# Side-chain swaps in a nanobody against a Mur ligase

The target is a Mur ligase middle domain protein from Monoglobus.

Target sequence: MIRINNSLIINAESPNEIKNVIIDDLDIITCGLSLKSSVTASSIDDSGFLYCIQRGFSTCGSDEIILPQEFKIGWDKKAENIYPCLELVTLMLVSGKTPDEISENIYFYN

Starting nanobody, numbered sequentially along the chain: DVQLQASGGGSVQAGGSLRLSCVASQNLSLASNVGWYRQVPGSQRERVALILDEFPLYAGSVEGRFTISRDNAKNSIYLQMNNLKPEDSAVYYCRAQYYRSYWGQGTQVTVSS

Structure prediction before any mutation:
Amino acid sequence: MIRINNSLIINAESPNEIKNVIIDDLDIITCGLSLKSSVTASSIDDSGFLYCIQRGFSTCGSDEIILPQEFKIGWDKKAENIYPCLELVTLMLVSGKTPDEISENIYFYN
Amino acid sequence: DVQLQASGGGSVQAGGSLRLSCVASQNLSLASNVGWYRQVPGSQRERVALILDEFPLYAGSVEGRFTISRDNAKNSIYLQMNNLKPEDSAVYYCRAQYYRSYWGQGTQVTVSS
Repeated sequence: MIRINNSLIINAESPNEIKNVIIDDLDIITCGLSLKSSVTASSIDDSGFLYCIQRGFSTCGSDEIILPQEFKIGWDKKAENIYPCLELVTLMLVSGKTPDEISENIYFYN
Repeated sequence: DVQLQASGGGSVQAGGSLRLSCVASQNLSLASNVGWYRQVPGSQRERVALILDEFPLYAGSVEGRFTISRDNAKNSIYLQMNNLKPEDSAVYYCRAQYYRSYWGQGTQVTVSS
């Protein structure tokens, strides 16, 4: 799980990570492989995946928002565990990188 | 903007039960998480319960006694509080996170010994 600014990026399969968090103003962004999560991946193959924002969230320290949309992420081969990839892309968005910047400049070696 | 209206607080003796309700002004299915928090004067607000992707999470002090639920058809968030203790006395606030968080106005819970 990753805390950045006023956001908490978590793996949807590890909800126990937050049970002892007392900080009540953090916005939570879940990474998952279902329609329930804030972000997910689809079109997963040996060349990459489609990073999908299913619910909008705040970026750049909370004064900006990113709306539901999709963009492609490349990799050398299909990851066995996609959650680190989802978390890193989400971290870059919250930090203020744009979808185009991420799609053009990020490539995972699995 | 989203408005949250909390209700259901009151006075009860230790061992009693209360049910809190919170009604949202916008489609609750669009919220990424919903929760209940509480605050005692002079202290920071603390998380009591949270529903995250339909998974309920509880503070250790209330686990097994409190149950959070949501009814998207009624745009409502609930907190069933059983076996109440004097240390549960606080103002209880509902919260819903859409793209940002919105808070209810609070409802007072007072548990007497």

All structures and binding outcomes here are in silico predictions from a model of the interface, not measurements.

## R to Y at position 100

This CDR3 swap makes the nanobody less likely to bind, by the model. R100 only grazes target D27 and S58, and the tyrosine candidate has no reliable pose to explain the loss. The starting sequence remains the working design.

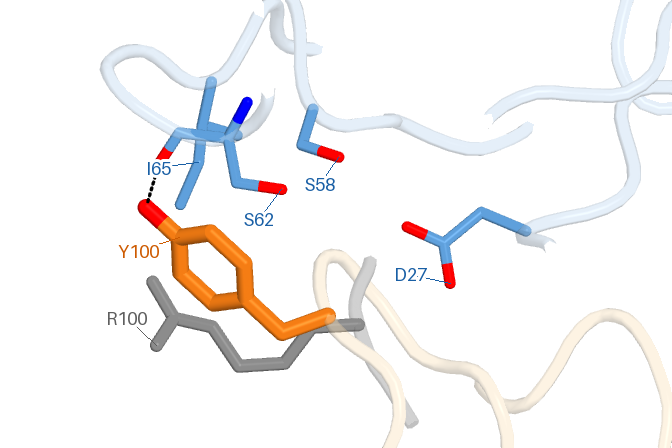
R to Y at position 100, with the old side chain gray, the new one orange, and target D27, S58, S62 and I65 blue. The close-ups each come from a single predicted structure, whose polar contacts are dashed; only those that persist from model to model count as bonds in the text.

## S to D at position 101

With aspartate at this CDR3 position, predicted binding is far less likely, and serine stays. S101 hydrogen-bonds to target D27. The candidate cannot be placed with confidence, but repulsion between neighbouring carboxylates is a plausible cause.

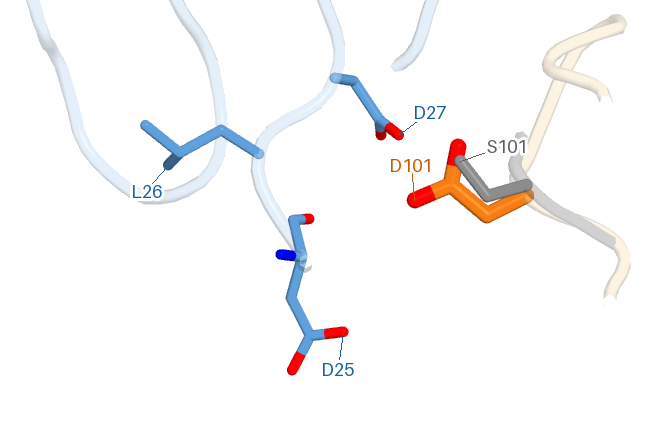
S to D at position 101, laid onto the earlier design's pose beside target D25, L26 and D27.

## S to D at position 29 and E to D at position 54

The model rates this candidate more likely to bind, and it becomes the working design. In CDR1, S29 has no stable contact, whereas the backbone of D29 hydrogen-bonds to target R55. In CDR2, the shorter D54 keeps glutamate's packing and salt bridge with target K36. Binder L57 loses contact with target P15, as does binder W103 with target D24. Neither swap can be credited alone.

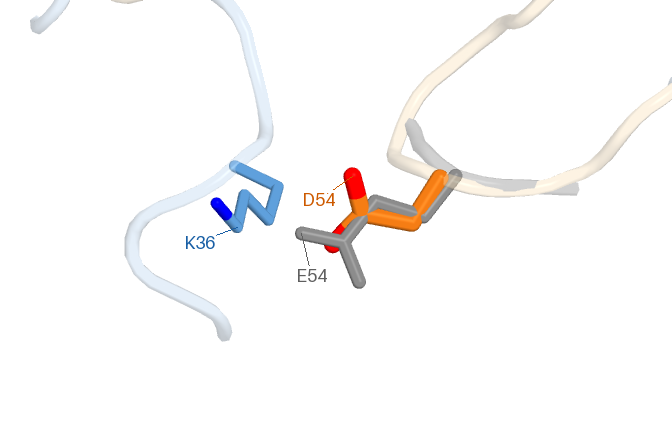
E to D at position 54, with target K36.

## Q to R at position 97

Arginine here in CDR3 leaves the candidate far less likely to bind, by the model, and is dropped. Q97 rests against target D27 and I28 and hydrogen-bonds to the I28 backbone. Arginine yields no dependable pose; glutamine's fit may matter more than a positive charge near an acid.

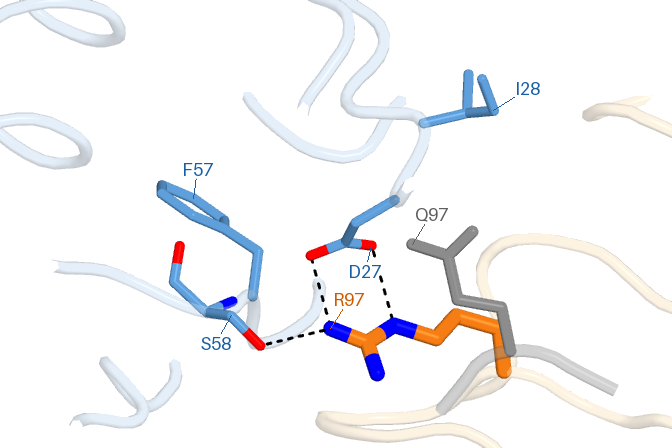
Q to R at position 97, with target D27, I28, F57 and S58.

## L to Y at position 50

This CDR2 swap lowers the predicted likelihood of binding, so leucine stays. L50 lightly touches target V21 and I28, while tyrosine hydrogen-bonds to the V21 backbone. Perhaps that bond does not repay the cost of accommodating a larger, more polar group.

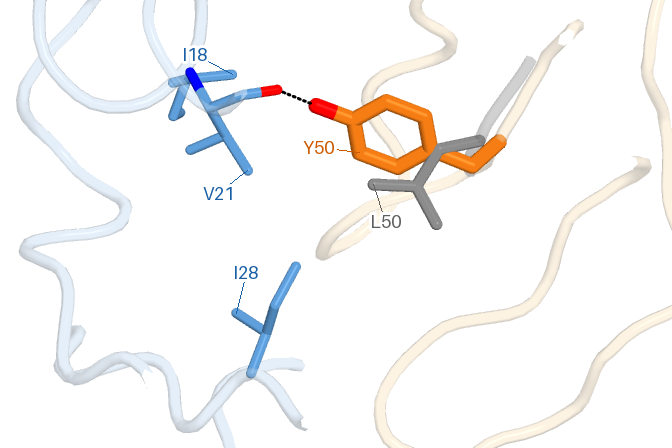
L to Y at position 50, with target I18, V21 and I28.

## L to S at position 57

The serine candidate is less likely to bind, by the model, and is set aside. In CDR2, L57 packs against target I18 and V21, but serine only skims I18. Lost hydrophobic contact probably outweighs a new bond from the binder's S101 backbone to target D27.

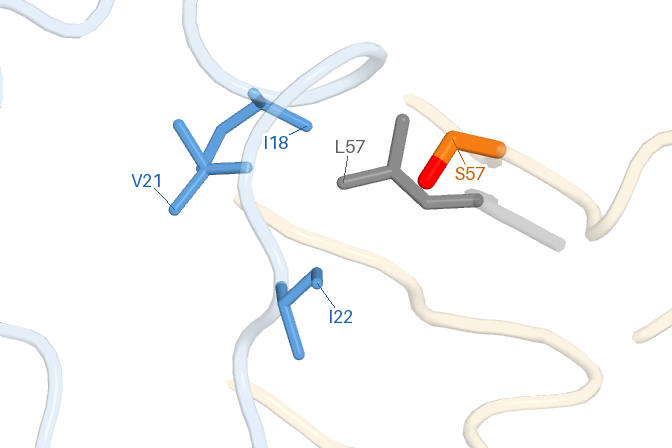
L to S at position 57, with target I18, V21 and I22.

## Y to A at position 99

Trimming this CDR3 residue makes binding more likely in the model, and alanine joins the working design. Like tyrosine, it packs against target G56 and I65 and bonds through its backbone to target S58. It adds a backbone-to-backbone hydrogen bond with S58, while binder R100 now bonds to the target's S62 backbone and leans on I65. Removing the ring may let the loop settle closer.

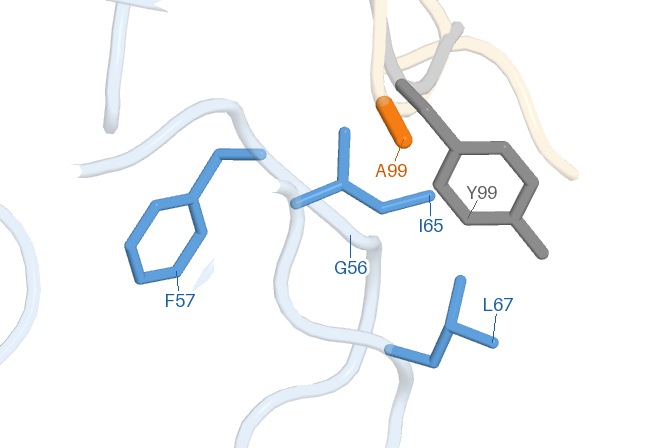
Y to A at position 99, with target G56, F57, I65 and L67.

## S to D at position 32

The model finds this CDR1 candidate far less likely to bind, and the working design stands. S32 sits loosely by target I28, S38, R55 and G56. Aspartate gains a hydrogen bond to S38, plus packing and a salt bridge with R55. However, binder R47 and D53 lose their packing against target I22 and T30, respectively. Those losses, or the cost of partly burying a charge, may outweigh the gains.

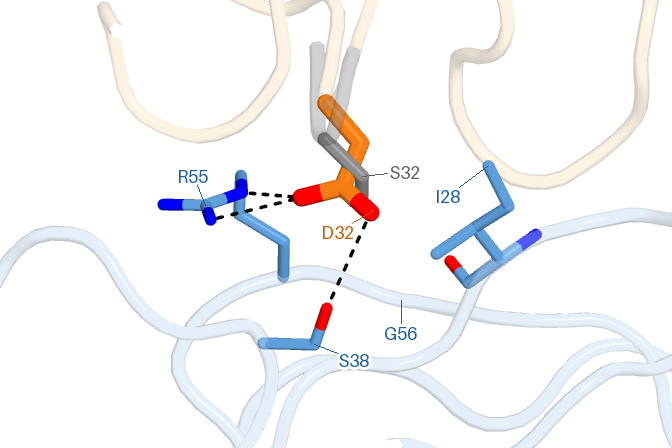
S to D at position 32, with target I28, S38, R55 and G56.

## A to V at position 59

Valine in this CDR2 position leaves predicted binding about as likely as before and is not kept. Both side chains merely brush target I22, and a new hydrogen bond from binder D53 to target S37 brings no evident benefit.

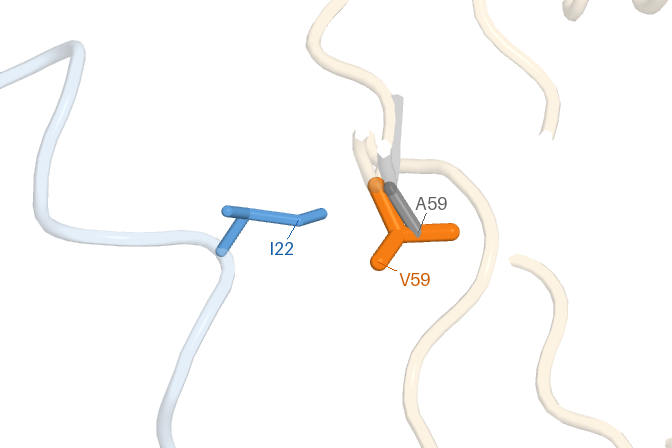
A to V at position 59, with target I22.

## L to F at position 30 and L to W at position 52

Together these swaps make binding far less likely, by the model, and both are dropped. CDR1 position 30 only grazes target R55 either way. In CDR2, L52 packs against target I28 and T30, whereas tryptophan leaves I28 and spreads across I10, A12, P15, I18 and T30. Its bulk may disturb the fit, although the two swaps cannot be separated.

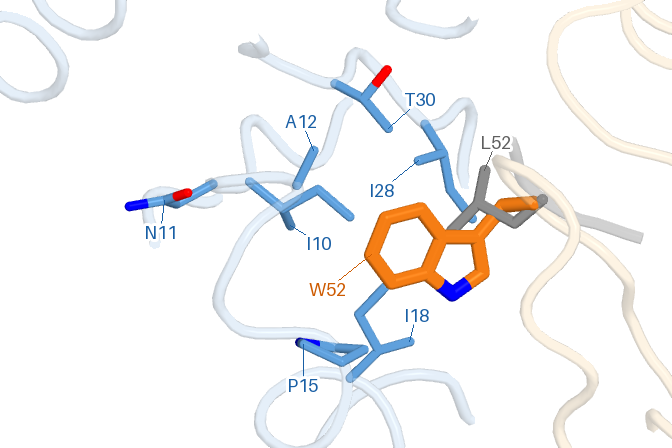
L to W at position 52, with target residues including I10, A12, P15, I18, I28 and T30.

## S to I at position 32

With isoleucine in CDR1, the candidate is far less likely to bind in the model and is discarded. Serine's light contacts give way to packing against target R55. Binder D53 loses both its hydrogen bond and its packing with target T30, and binder R47 comes off target I22. A branched, nonpolar group seems to suit this polar spot poorly.

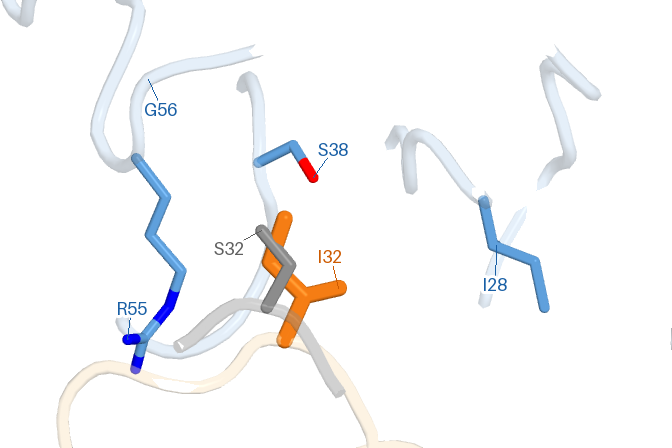
S to I at position 32, with target I28, S38, R55 and G56.

## S to N at position 32

Asparagine raises the predicted likelihood of binding and enters the working design. Where serine makes only glancing contact, N32 hydrogen-bonds to target S38 and the G56 backbone and packs against R55. Binder D53 also gains a hydrogen bond and packing with target S37. Unlike the aspartate or isoleucine side chain, a neutral amide can both donate and accept hydrogen bonds, which may explain the difference.

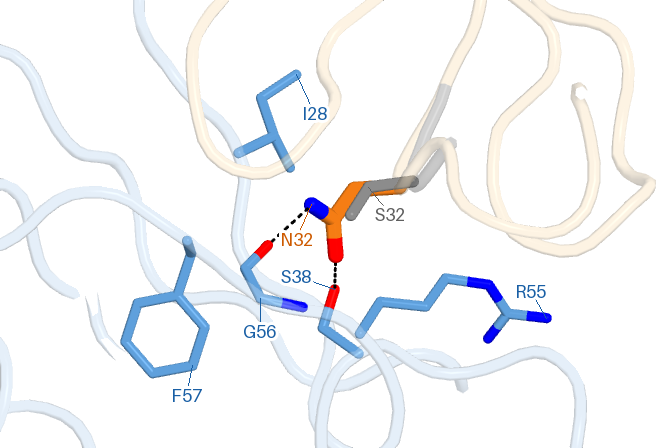
S to N at position 32, with target I28, S38, R55, G56 and F57.

## A to D at position 31

By the model, this CDR1 swap makes binding far less likely, so alanine stays. Either residue scarcely reaches target R55, but other contacts shift. Binder N32 trades its bond to target G56 for bonds to T30 and the K36 backbone, binder N33 settles against target I28, and binder L57 leaves target I18. The harm may come from this rearrangement.

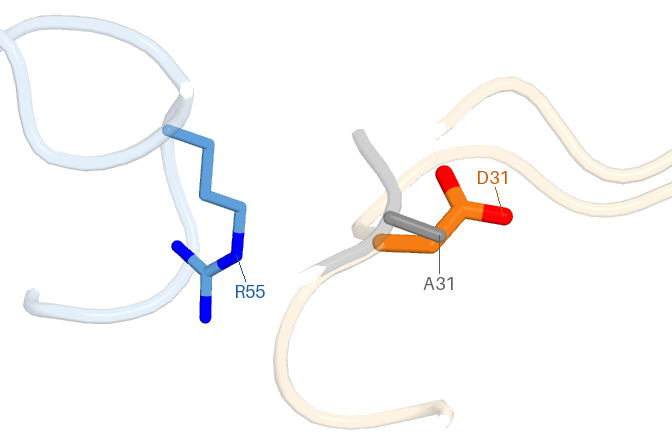
A to D at position 31, with target R55.

## L to V at position 30 and L to N at position 57

This candidate is less likely to bind, by the model, and neither swap is kept. In CDR1, valine only brushes target R55, as leucine does. In CDR2, N57 replaces packing against target I18 with hydrogen bonds to the backbones of I18, K19 and V21, while binder L52 loses its packing with target T30. As with serine, a polar residue at 57 may be a poor trade, though valine could contribute.

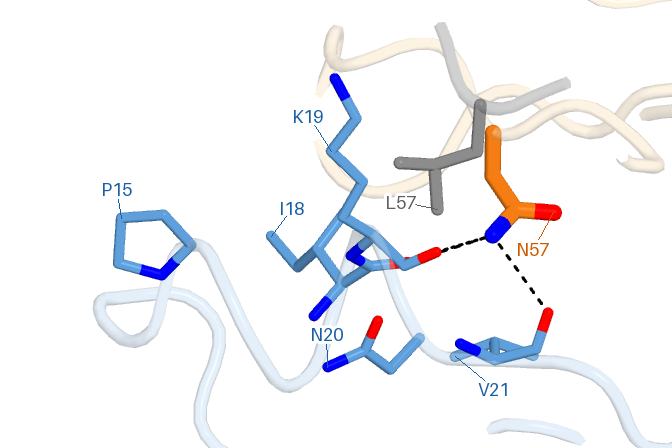
L to N at position 57, with target P15, I18, K19, N20 and V21.

## N to D at position 33

Predicted binding becomes less likely with this CDR1 swap, and asparagine remains. Both residues make slight contact with target I28, but binder D53 loses its hydrogen bond to target S37. The added charge may act indirectly.

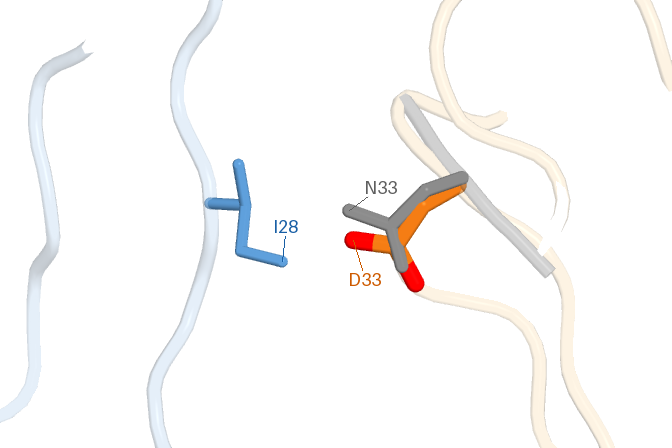
N to D at position 33, with target I28.

## F to D at position 55

The model rates this CDR2 candidate about equally likely to bind, and the working design keeps phenylalanine. F55 hardly reaches target A12 and aspartate has no lasting contact, suggesting that this side chain contributes little.

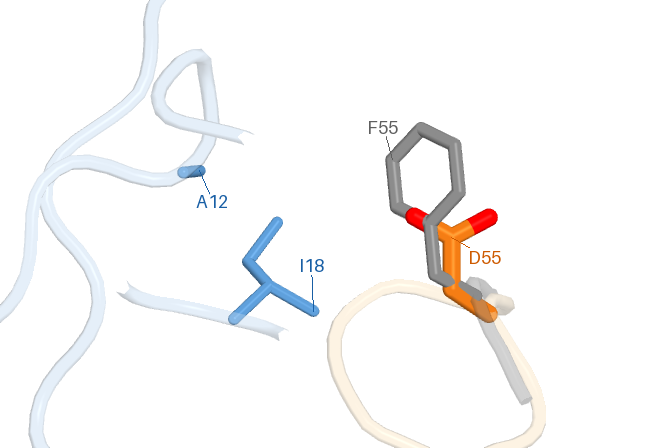
F to D at position 55, with target A12 and I18.

## D to E at position 29

Lengthening this CDR1 acid leaves the predicted likelihood of binding essentially unchanged, so aspartate stays. Both residues hydrogen-bond to target R55 through their own backbone, which probably makes side-chain length unimportant.

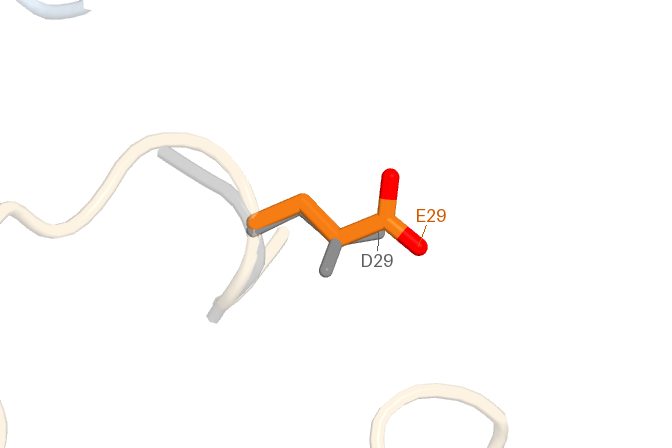
D to E at position 29, with no target residue close enough to draw.

## The final design

The best design carries S to D at position 29, S to N at position 32, E to D at position 54 and Y to A at position 99. By the model, it is far more likely to bind than the start, and its interface is confidently predicted.

Final sequence: DVQLQASGGGSVQAGGSLRLSCVASQNLDLANNVGWYRQVPGSQRERVALILDDFPLYAGSVEGRFTISRDNAKNSIYLQMNNLKPEDSAVYYCRAQYARSYWGQGTQVTVSS

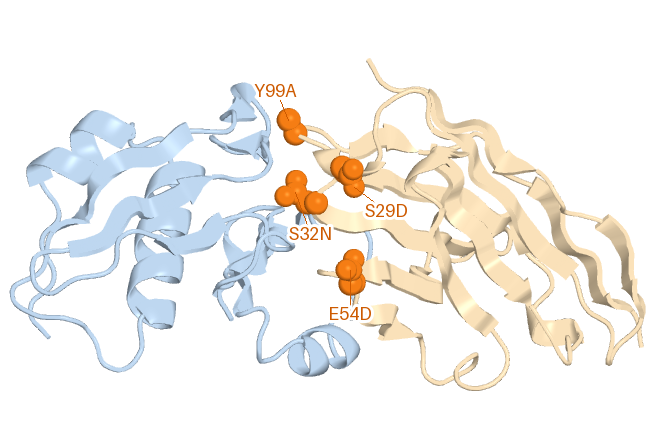
The final complex, with the target pale blue, the binder pale orange and side chains that differ from the start as orange spheres.

## What this target wants from a binder

In CDR3, the predictions favor polar residues along target D25 to I28: R95 for a salt bridge with D27, Q97 for a bond to the I28 backbone, and neutral S101 beside D27. They also favor a small residue at binder position 99, whose backbone pairs with target S58, and arginine over tyrosine at 100.

In CDR2, they favor leucines at 52 and 57 against the target's I10, I28 and I18, with D53 bonding to target T30 and S37 and an acid at 54 facing target K36. In CDR1, a neutral amide at 32 fares best. Framework Y37 and R47 add contacts with target D24.

The predictions argue against acids at binder positions 31, 32, 33 and 101, isoleucine at 32, arginine at 97, polar residues at 57, and large aromatics at 50 and possibly 52. Extra contacts alone are a poor guide, since several candidates gain them while losing others and become less likely to bind in the model.